# Designing a minibinder for an Enterococcus phage integrase domain

The target is a phage integrase N-terminal SAM-like domain-containing protein from Enterococcus, possibly a single domain of it.

Target sequence: MYKIDIFTALKELELSEKSRGLTKGTIKRNQDFVGRFLKYINSNFDINYVDEIRPNHIKAFLVSIFDRGNKPSYVNIYRKSIKAYFTYIECEEYIEYFKNPMLRVPKMKEGEVLVFPWSDEDILDRLQLTRQKN

Starting binder sequence: SPKILAISIEIFKRPPSASVVIDAEAPYVSSAEEGLDVVIKILEITLKELSKELGKTRDELIELLKGAKINTLAIKKGDKIKWTIAFKLDLN

Backbone model:
């Protein structure tokens, strides 16, 4: 298995997309969106190589984009860019097909999002109260 | 009554941390109190699994949760809600 740095792989994706004739707009979006994802996992999980990326790193990032007030359709654009990144990585054989984390990262449903008024503090308070019961 | 579909726990050494993502579904509820009840039930099951994985007591885990953001997502699907809950614990 050939190890590749997460940011080096993003640069390779850019060159590959240019050689395939994708539009400048599409290439820019993929660079921006995947770049933000890679910074997120590097900062939060100290991930440096593509084979370290697990499905729940991707899910956690996508949920964080949603929590900023973005619609599921916008979140799914991030997912699409991340999928392009891992499709490239798989095609270059930096990972095996069955280790592609995107296999276990479904699209966020574009149905009705329910918003509830509780805070993290409300959740924590309730957890502490329930420990007092059998 | 929530059905846990998956609990994903990834433990990392640098920095020491645990990334947790839970997928669940439950019958549709419209009130905030009922929604919170469902989230708590999901978290109670998750804390039991985390206690086994991390060798920490429930109280220690709740203390770690105070330093974390608990991300929740609720999507209505017919007569059910698909819940996604995610957080990261800083483990020293």
């Amino acid at each position: 298995m050939y190890k590749i740095d997460i940011f080096t792989a993003l640069k390779e994706l850019e060159l590959s997309e240019k050689s395939r004739g994708l539009t400048k707009g599409t290439i820019k979006r993929n660079q921006d969106f995947v770049g933000r994802f890679l910074k997120y996992i590097n900062s939060n999980f100290d991930i440096n190589y593509v084979d370290e990326i697990r499905p729940n790193h991707i899910k956690a990032f996508l949920v964080s984009i949603f929590d900023r007030g973005n619609k599921p359709s916008y979140v799914n654009i991030y997912r699409k860019s991340i999928k392009a990144y891992f499709t490239y990585i798989e095609c270059e054989e930096y990972i095996e097909y069955f280790k592609n984390p995107m296999l276990r990262v479904p699209k966020m449903k574009e149905g009705e999002v329910l918003v509830f008024p509780w805070s993290d503090e409300d959740i924590l308070d309730r957890l502490q109260l329930t420990r007092q019961k059998n | 009554s929530p059905k846990i579909l998956a609990i994903s726990i990834e433990i990392f050494k640098r920095p020491p941390s645990a990334s947790v993502v839970i997928d669940a579904e439950a019958p549709y509820v419209s009130s905030a109190e009922e929604g919170l009840d469902v989230v708590i039930k999901i978290l109670e099951i998750t804390l039991k699994e985390l206690s086994k994985e991390l060798g920490k007591t429930r109280d220690e885990l709740i203390e770690l949760l105070k330093g974390a953001k608990i991300n929740t997502l609720a999507i209505k699907k017919g007569d059910k809600i698909k819940w996604t809950i995610a957080f990261k614990l800083d483990l020293n």

All structures and outcomes here are computed by a prediction model rather than measured, so real binding may differ.

## D23E+A32P

What does D23E+A32P do to the starting binder?

Computed binding stays about level, so the starting design remains the template, the best design so far, on which each mutant is built. On binder strand 2, E23 loses the salt bridge D23 makes with target K59. In helix 1, P32 still rests against target P117 and trades packing on W118 for a backbone hydrogen bond to it. Either these changes matter little or they cancel.

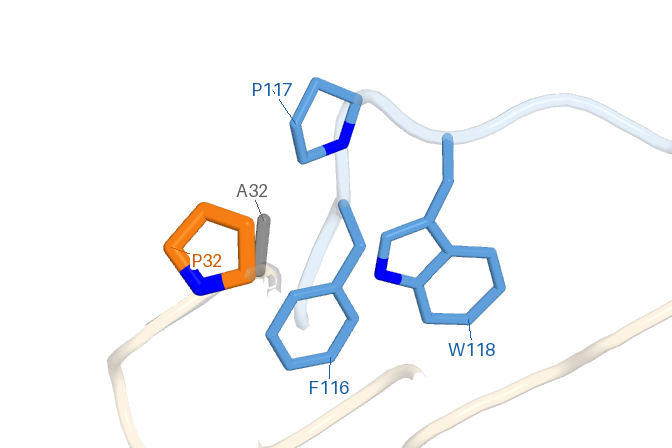
A32P beside target F116, P117 and W118, with the old side chain gray, the new one orange and target residues blue, as in all close-ups. In every panel, a dashed line is a polar contact in that particular model; the discussion ignores those that don't recur across predictions.

## K41A+T72R

How does the binder fare with K41A in helix 1 and T72R on strand 3?

It is more likely to bind, by the model, and becomes the template. T72 only grazes the target, whereas R72 lies against target W118 and I123, hydrogen-bonds to the W118 backbone and forms a salt bridge with D120. Arginine suits such a spot, offering a greasy stem and a charged tip. Position 41 has no stable contact before or after, so R72 is the likelier cause, though it is not tested alone.

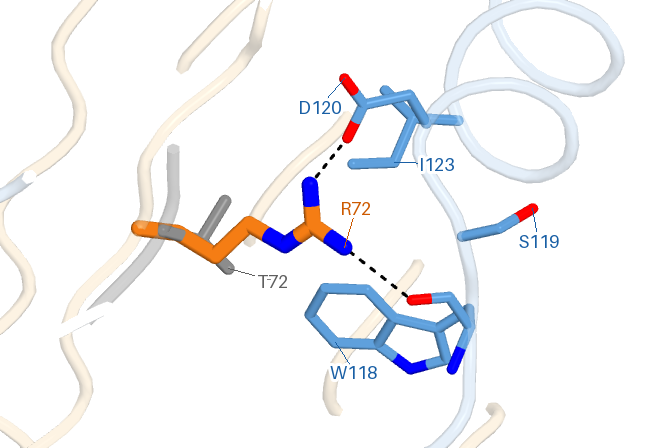
T72R with target W118, S119, D120 and I123.

## V21T+K77P

What follows from V21T on strand 2 with K77P on strand 3?

Computed binding goes down, and the model cannot place the mutant reliably. In the template, V21 packs against target N56 and K59, while K77 just brushes K109. Threonine makes a nonpolar contact more polar, and proline can disrupt a strand because it lacks a backbone NH. Either could be responsible.

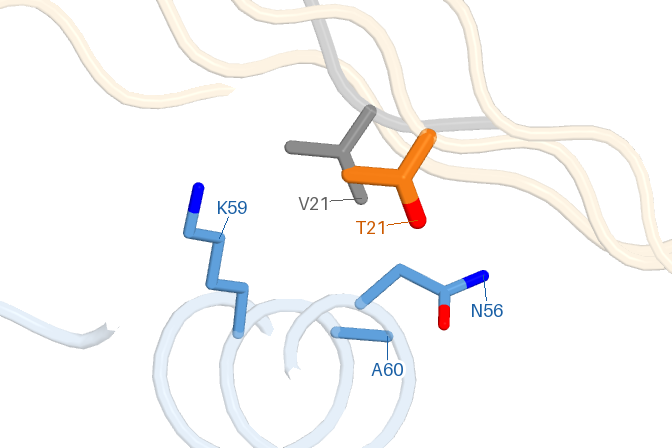
V21T with target N56, K59 and A60.

## I40L+I81L

Does it matter if two isoleucines become leucines, in I40L+I81L?

Yes, this mutant is less likely to bind, by the model. L40 in helix 1 still meets target I123, R126 and L127, and L81 on strand 4 still meets L114. Elsewhere, binder K76 slips off target L114 and binder K82 off K109. The substituted residues' contacts do not explain the drop, though side-chain shape may count.

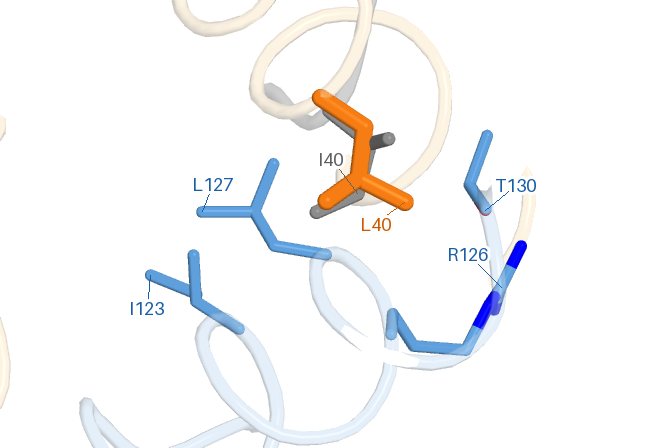
I40L with target I123, R126, L127 and T130.

## S8T+G35A+R72I

What is the effect of S8T+G35A+R72I?

Computed binding falls. On strand 1, T8 loses the backbone hydrogen bond S8 makes with target N56, while A35 in helix 1 adds packing on target F116. I72 keeps touching target W118 but gives up the hydrogen bond, the D120 salt bridge and the I123 contact. Losing arginine's reach and polar tip plausibly outweighs the added methyl group at 35.

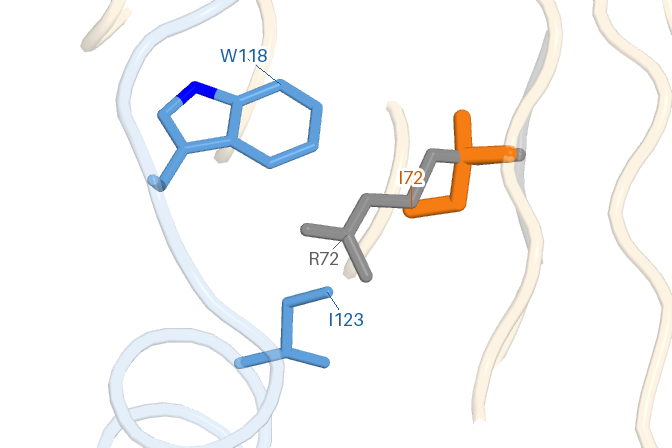
R72I with target W118 and I123, the old binder laid onto the new pose.

## L36V+I70V

How do two smaller side chains, L36V+I70V, perform?

The mutant is far less likely to bind, by the model, and no dependable pose emerges. In the template, L36 in helix 1 packs against target W118 and I123, and I70, in the loop before strand 3, covers D120, I123 and L124. Shortening both probably leaves this largely hydrophobic patch underfilled.

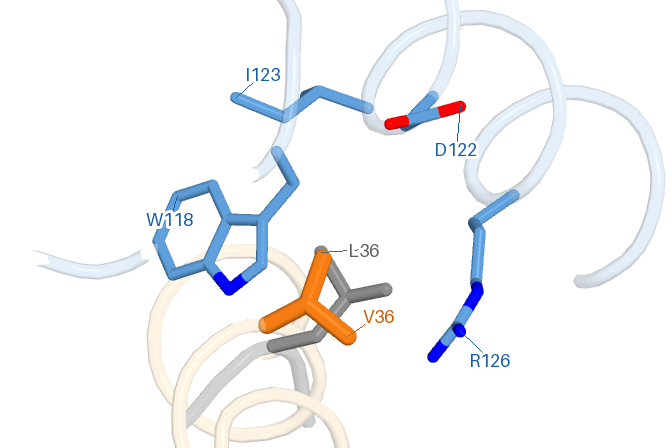
L36V with target W118, D122, I123 and R126.

## L36I+I70W

And what about L36I+I70W at the same two positions?

Computed binding goes down, again without a trustworthy pose. Isoleucine branches closer to the backbone than leucine, and tryptophan is much bulkier than I70. Since both smaller and reshaped hydrophobic pairs fare worse, the patch around target I123 seems to need a particular fit, although neither mutant shows which position is more sensitive.

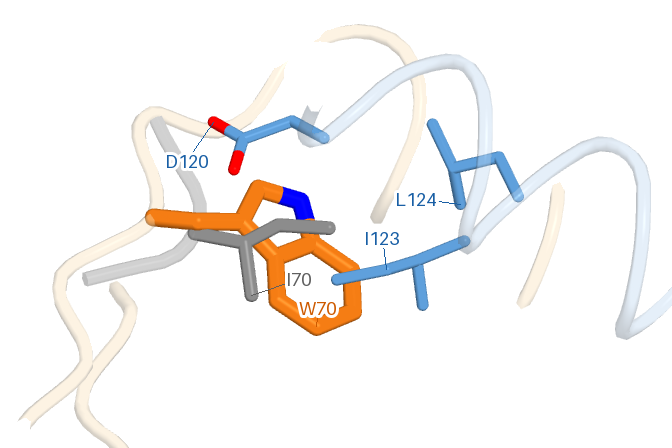
I70W with target D120, I123 and L124.

## E10D+N71G

What happens with E10D on strand 1 and N71G on strand 3?

The model rates this mutant less likely to bind. The shorter D10 loses the salt bridge to target R54 and hydrogen-bonds to N56 instead. G71 gives up most of the packing N71 has on target V63, and nearby binder K69 loses its salt bridges to target D67 and D120. A new bridge from binder R14 to target D46 apparently does not compensate.

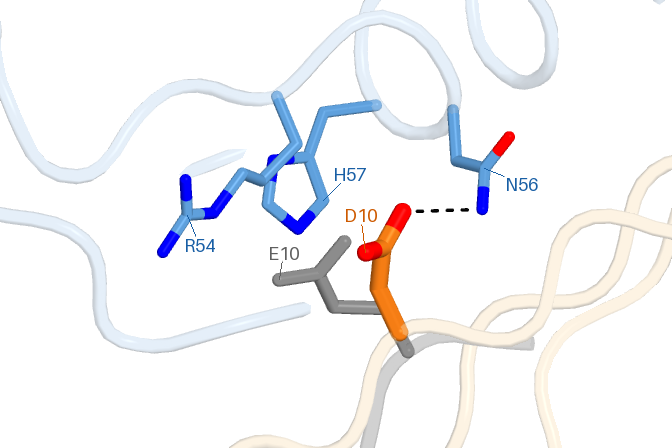
E10D with target R54, N56 and H57.

## I9M+A74G

Does I9M+A74G shift the prediction?

Computed binding is essentially unchanged, and the template stays. On strand 1, I9 hardly reaches target N56 and M9 makes no lasting contact, though neighboring contacts reshuffle. On strand 3, G74 keeps the backbone-to-backbone hydrogen bond with target L114. That bond needs no side chain, which may be why glycine is tolerated.

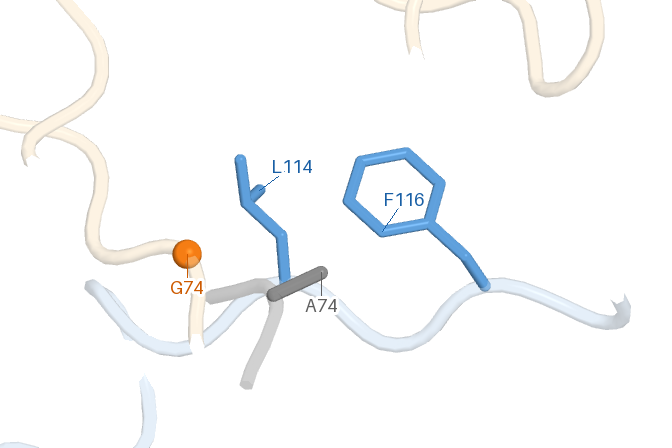
A74G with target L114 and F116.

## S8D+D23E+N71S

Where does S8D+D23E+N71S leave the binder?

It is less likely to bind, by the model. D8 hydrogen-bonds to target N56 and takes over the salt bridge with K59 that E23 drops. S71 still touches target V63, but binder I70 loses its packing on L124. D23E also appears in an earlier neutral mutant, so suspicion leans toward positions 8 and 71, without settling on either.

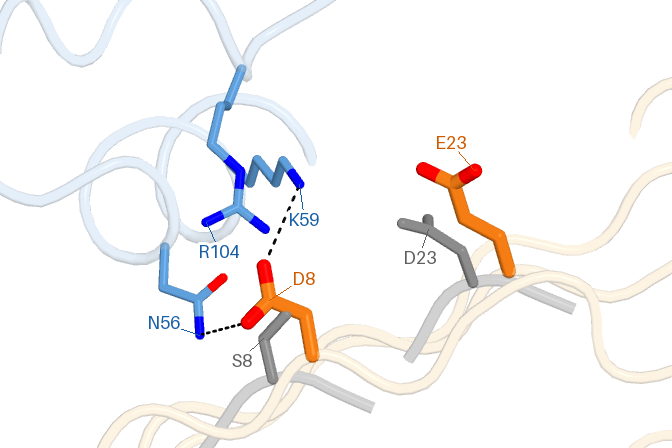
S8D and D23E with target N56, K59 and R104.

## D37L+L65F+K82E

What comes of D37L+L65F+K82E?

Computed binding goes up sharply, and this mutant becomes the template. In helix 2, L65 only skims target L124 and L127, while the larger F65 packs against L124. On strand 4, K82 sits near the like-charged target K109, and E82 removes that repulsion without forming a steady contact. In helix 1, L37 gives up a salt bridge to target R126, which evidently is not essential here. Fuller packing and charge relief are plausible causes, but the credit cannot be divided.

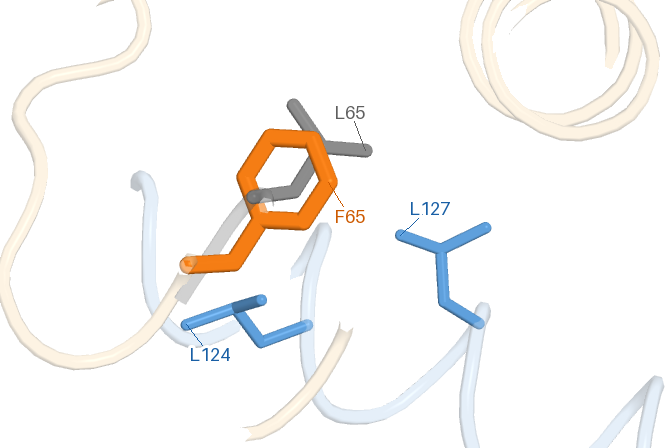
L65F with target L124 and L127.

## R72F+A74E

How does strand 3 respond to R72F+A74E?

The model finds the mutant far less likely to bind and gives it no reliable placement. Phenylalanine cannot reproduce the R72 salt bridge to target D120 or its hydrogen bond to the W118 backbone. E74 also puts a charge where the binder pairs with target L114, in nonpolar surroundings. Both substitutions may hurt.

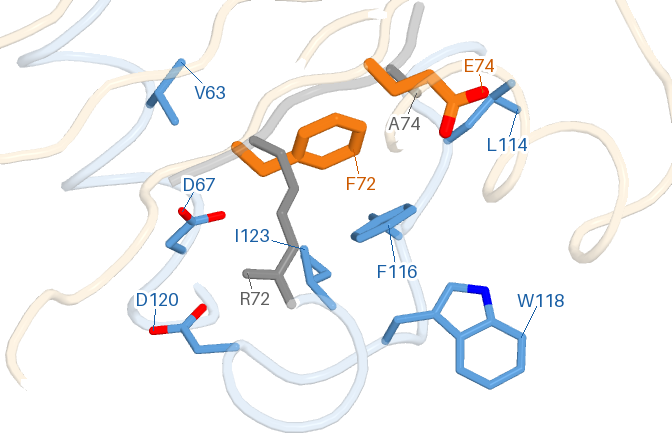
R72F and A74E with target V63, D67, L114, F116, W118, D120 and I123.

## L37I+K77Q

What does L37I+K77Q change?

Computed binding drops steeply. In this template, K77 forms a salt bridge with target E112, and neutral Q77 loses it and rests against K109 instead. I37, like L37, scarcely touches target R126. The lost charge pair is the clearest explanation, though isoleucine may also suit helix 1 less well than leucine.

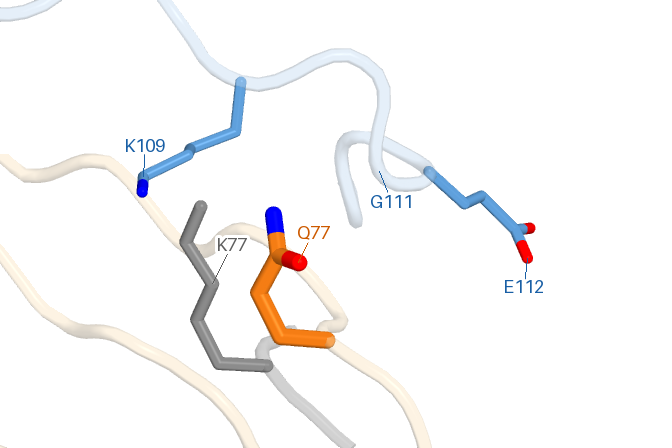
K77Q with target K109, G111 and E112.

## D23E+I75M

How does D23E+I75M turn out?

This mutant is more likely to bind, by the model, and takes over as the template. On strand 3, I75 packs against target E112 and V113, and the longer, flexible M75 keeps both while reaching M108 and K109. Binder L73 also gains contact with target V113. E23 again loses the salt bridge to target K59, so the broader packing of methionine is the more probable source of the gain.

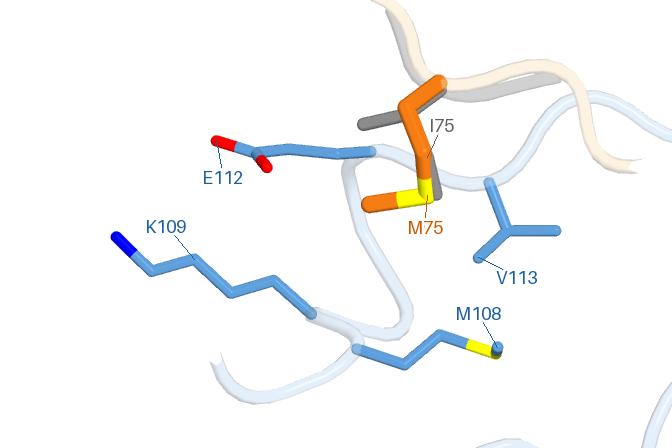
I75M with target M108, K109, E112 and V113.

## R14M+P16N

What is predicted for R14M+P16N?

Computed binding goes up, and both substitutions join the template. On strand 1, R14 forms a salt bridge with target D46, whereas M14 spreads across N44, F45 and D46. Packing beside the aromatic F45 may be worth more than the charge pair. Loop position 16 has no stable target contact either way, but replacing its proline could help indirectly.

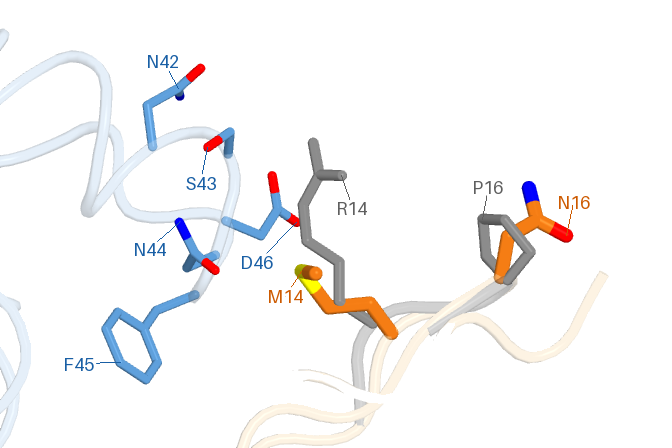
R14M and P16N with target N42, S43, N44, F45 and D46.

## V21S+R72F

What does the model make of V21S+R72F?

The mutant is far less likely to bind, and its position on the target is uncertain. Small, polar serine replaces a valine that packs against target F45 and N56, and F72 again removes arginine's polar tip. Each position has already changed in mutants that fare worse, so the blame cannot be assigned to just one.

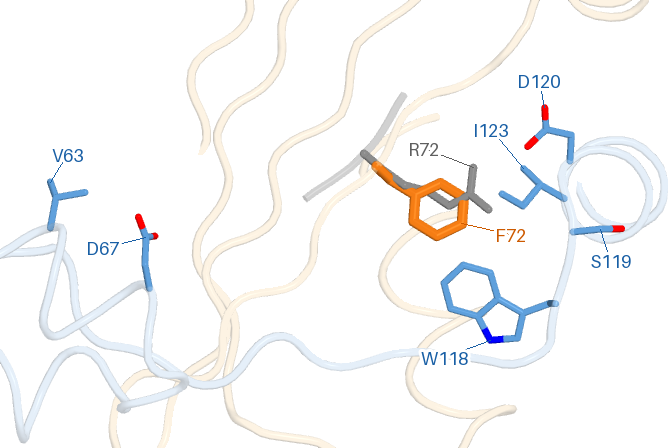
R72F with target V63, D67, W118, S119, D120 and I123.

## S19K+R72Y

What results from S19K+R72Y?

Computed binding goes down by a wide margin. On strand 2, K19 packs against target N44 and F45 but lacks the hydrogen bond S19 makes to the N44 backbone. Y72 touches target W118 and hydrogen-bonds to the F116 backbone, yet loses D120 and I123. Binder V21 also comes away from target F45, and binder I70 packs no longer on D120. A hydroxyl seems a poor stand-in for arginine's charge, though S19K may contribute.

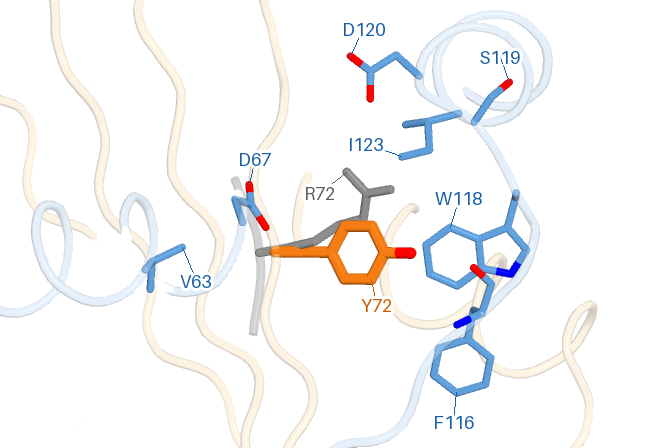
R72Y with target V63, D67, F116, W118, S119, D120 and I123.

## The resulting design

The best design carries R14M+P16N+D23E+D37L+K41A+L65F+T72R+I75M+K82E. By the model, it is far more likely to bind than the starting binder, and its interface is predicted with confidence.

Final binder sequence: SPKILAISIEIFKMPNSASVVIEAEAPYVSSAEEGLLVVIAILEITLKELSKELGKTRDELIELFKGAKINRLAMKKGDKIEWTIAFKLDLN

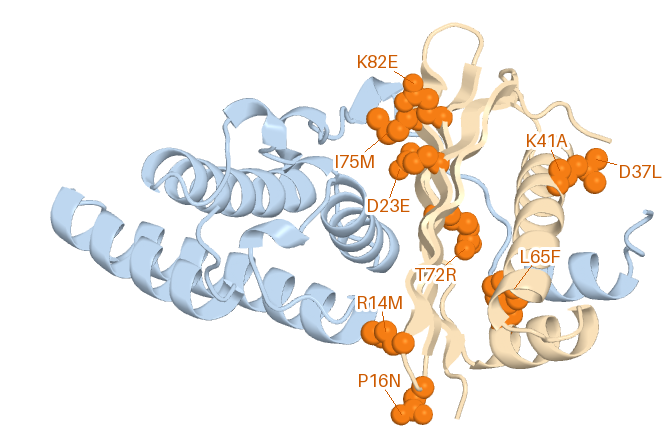
The whole final complex, with the target pale blue, the binder pale orange and side chains that differ from the start as orange spheres.

## What does this target want from a binder?

The predictions favor close hydrophobic packing on target W118, I123, L124 and L127, supplied by binder L36, V39, I40, F65 and W83, with I70 alongside. They also favor arginine at binder position 72, which combines packing, a hydrogen bond to the target W118 backbone and a salt bridge to D120.

Along target residues 108 to 114, the preferred binder pairs its backbone through positions 74 and 76, with a small residue at 74, a long nonpolar one at 75 and lysine at 77 facing target E112. Around target F45, it presents nonpolar F12, M14 and V21 and a hydrogen-bonding S19, while E10 reaches target R54. Salt bridges from binder positions 14, 23 and 37 appear dispensable.

Because the substitutions come in groups, the cautions are inferences. The predictions argue against replacing binder R72 with an uncharged residue, resizing or rebranching the side chains at 36, 40 and 70, making 21 polar, removing the charge at 77, or placing a positive charge at 82, near target K109.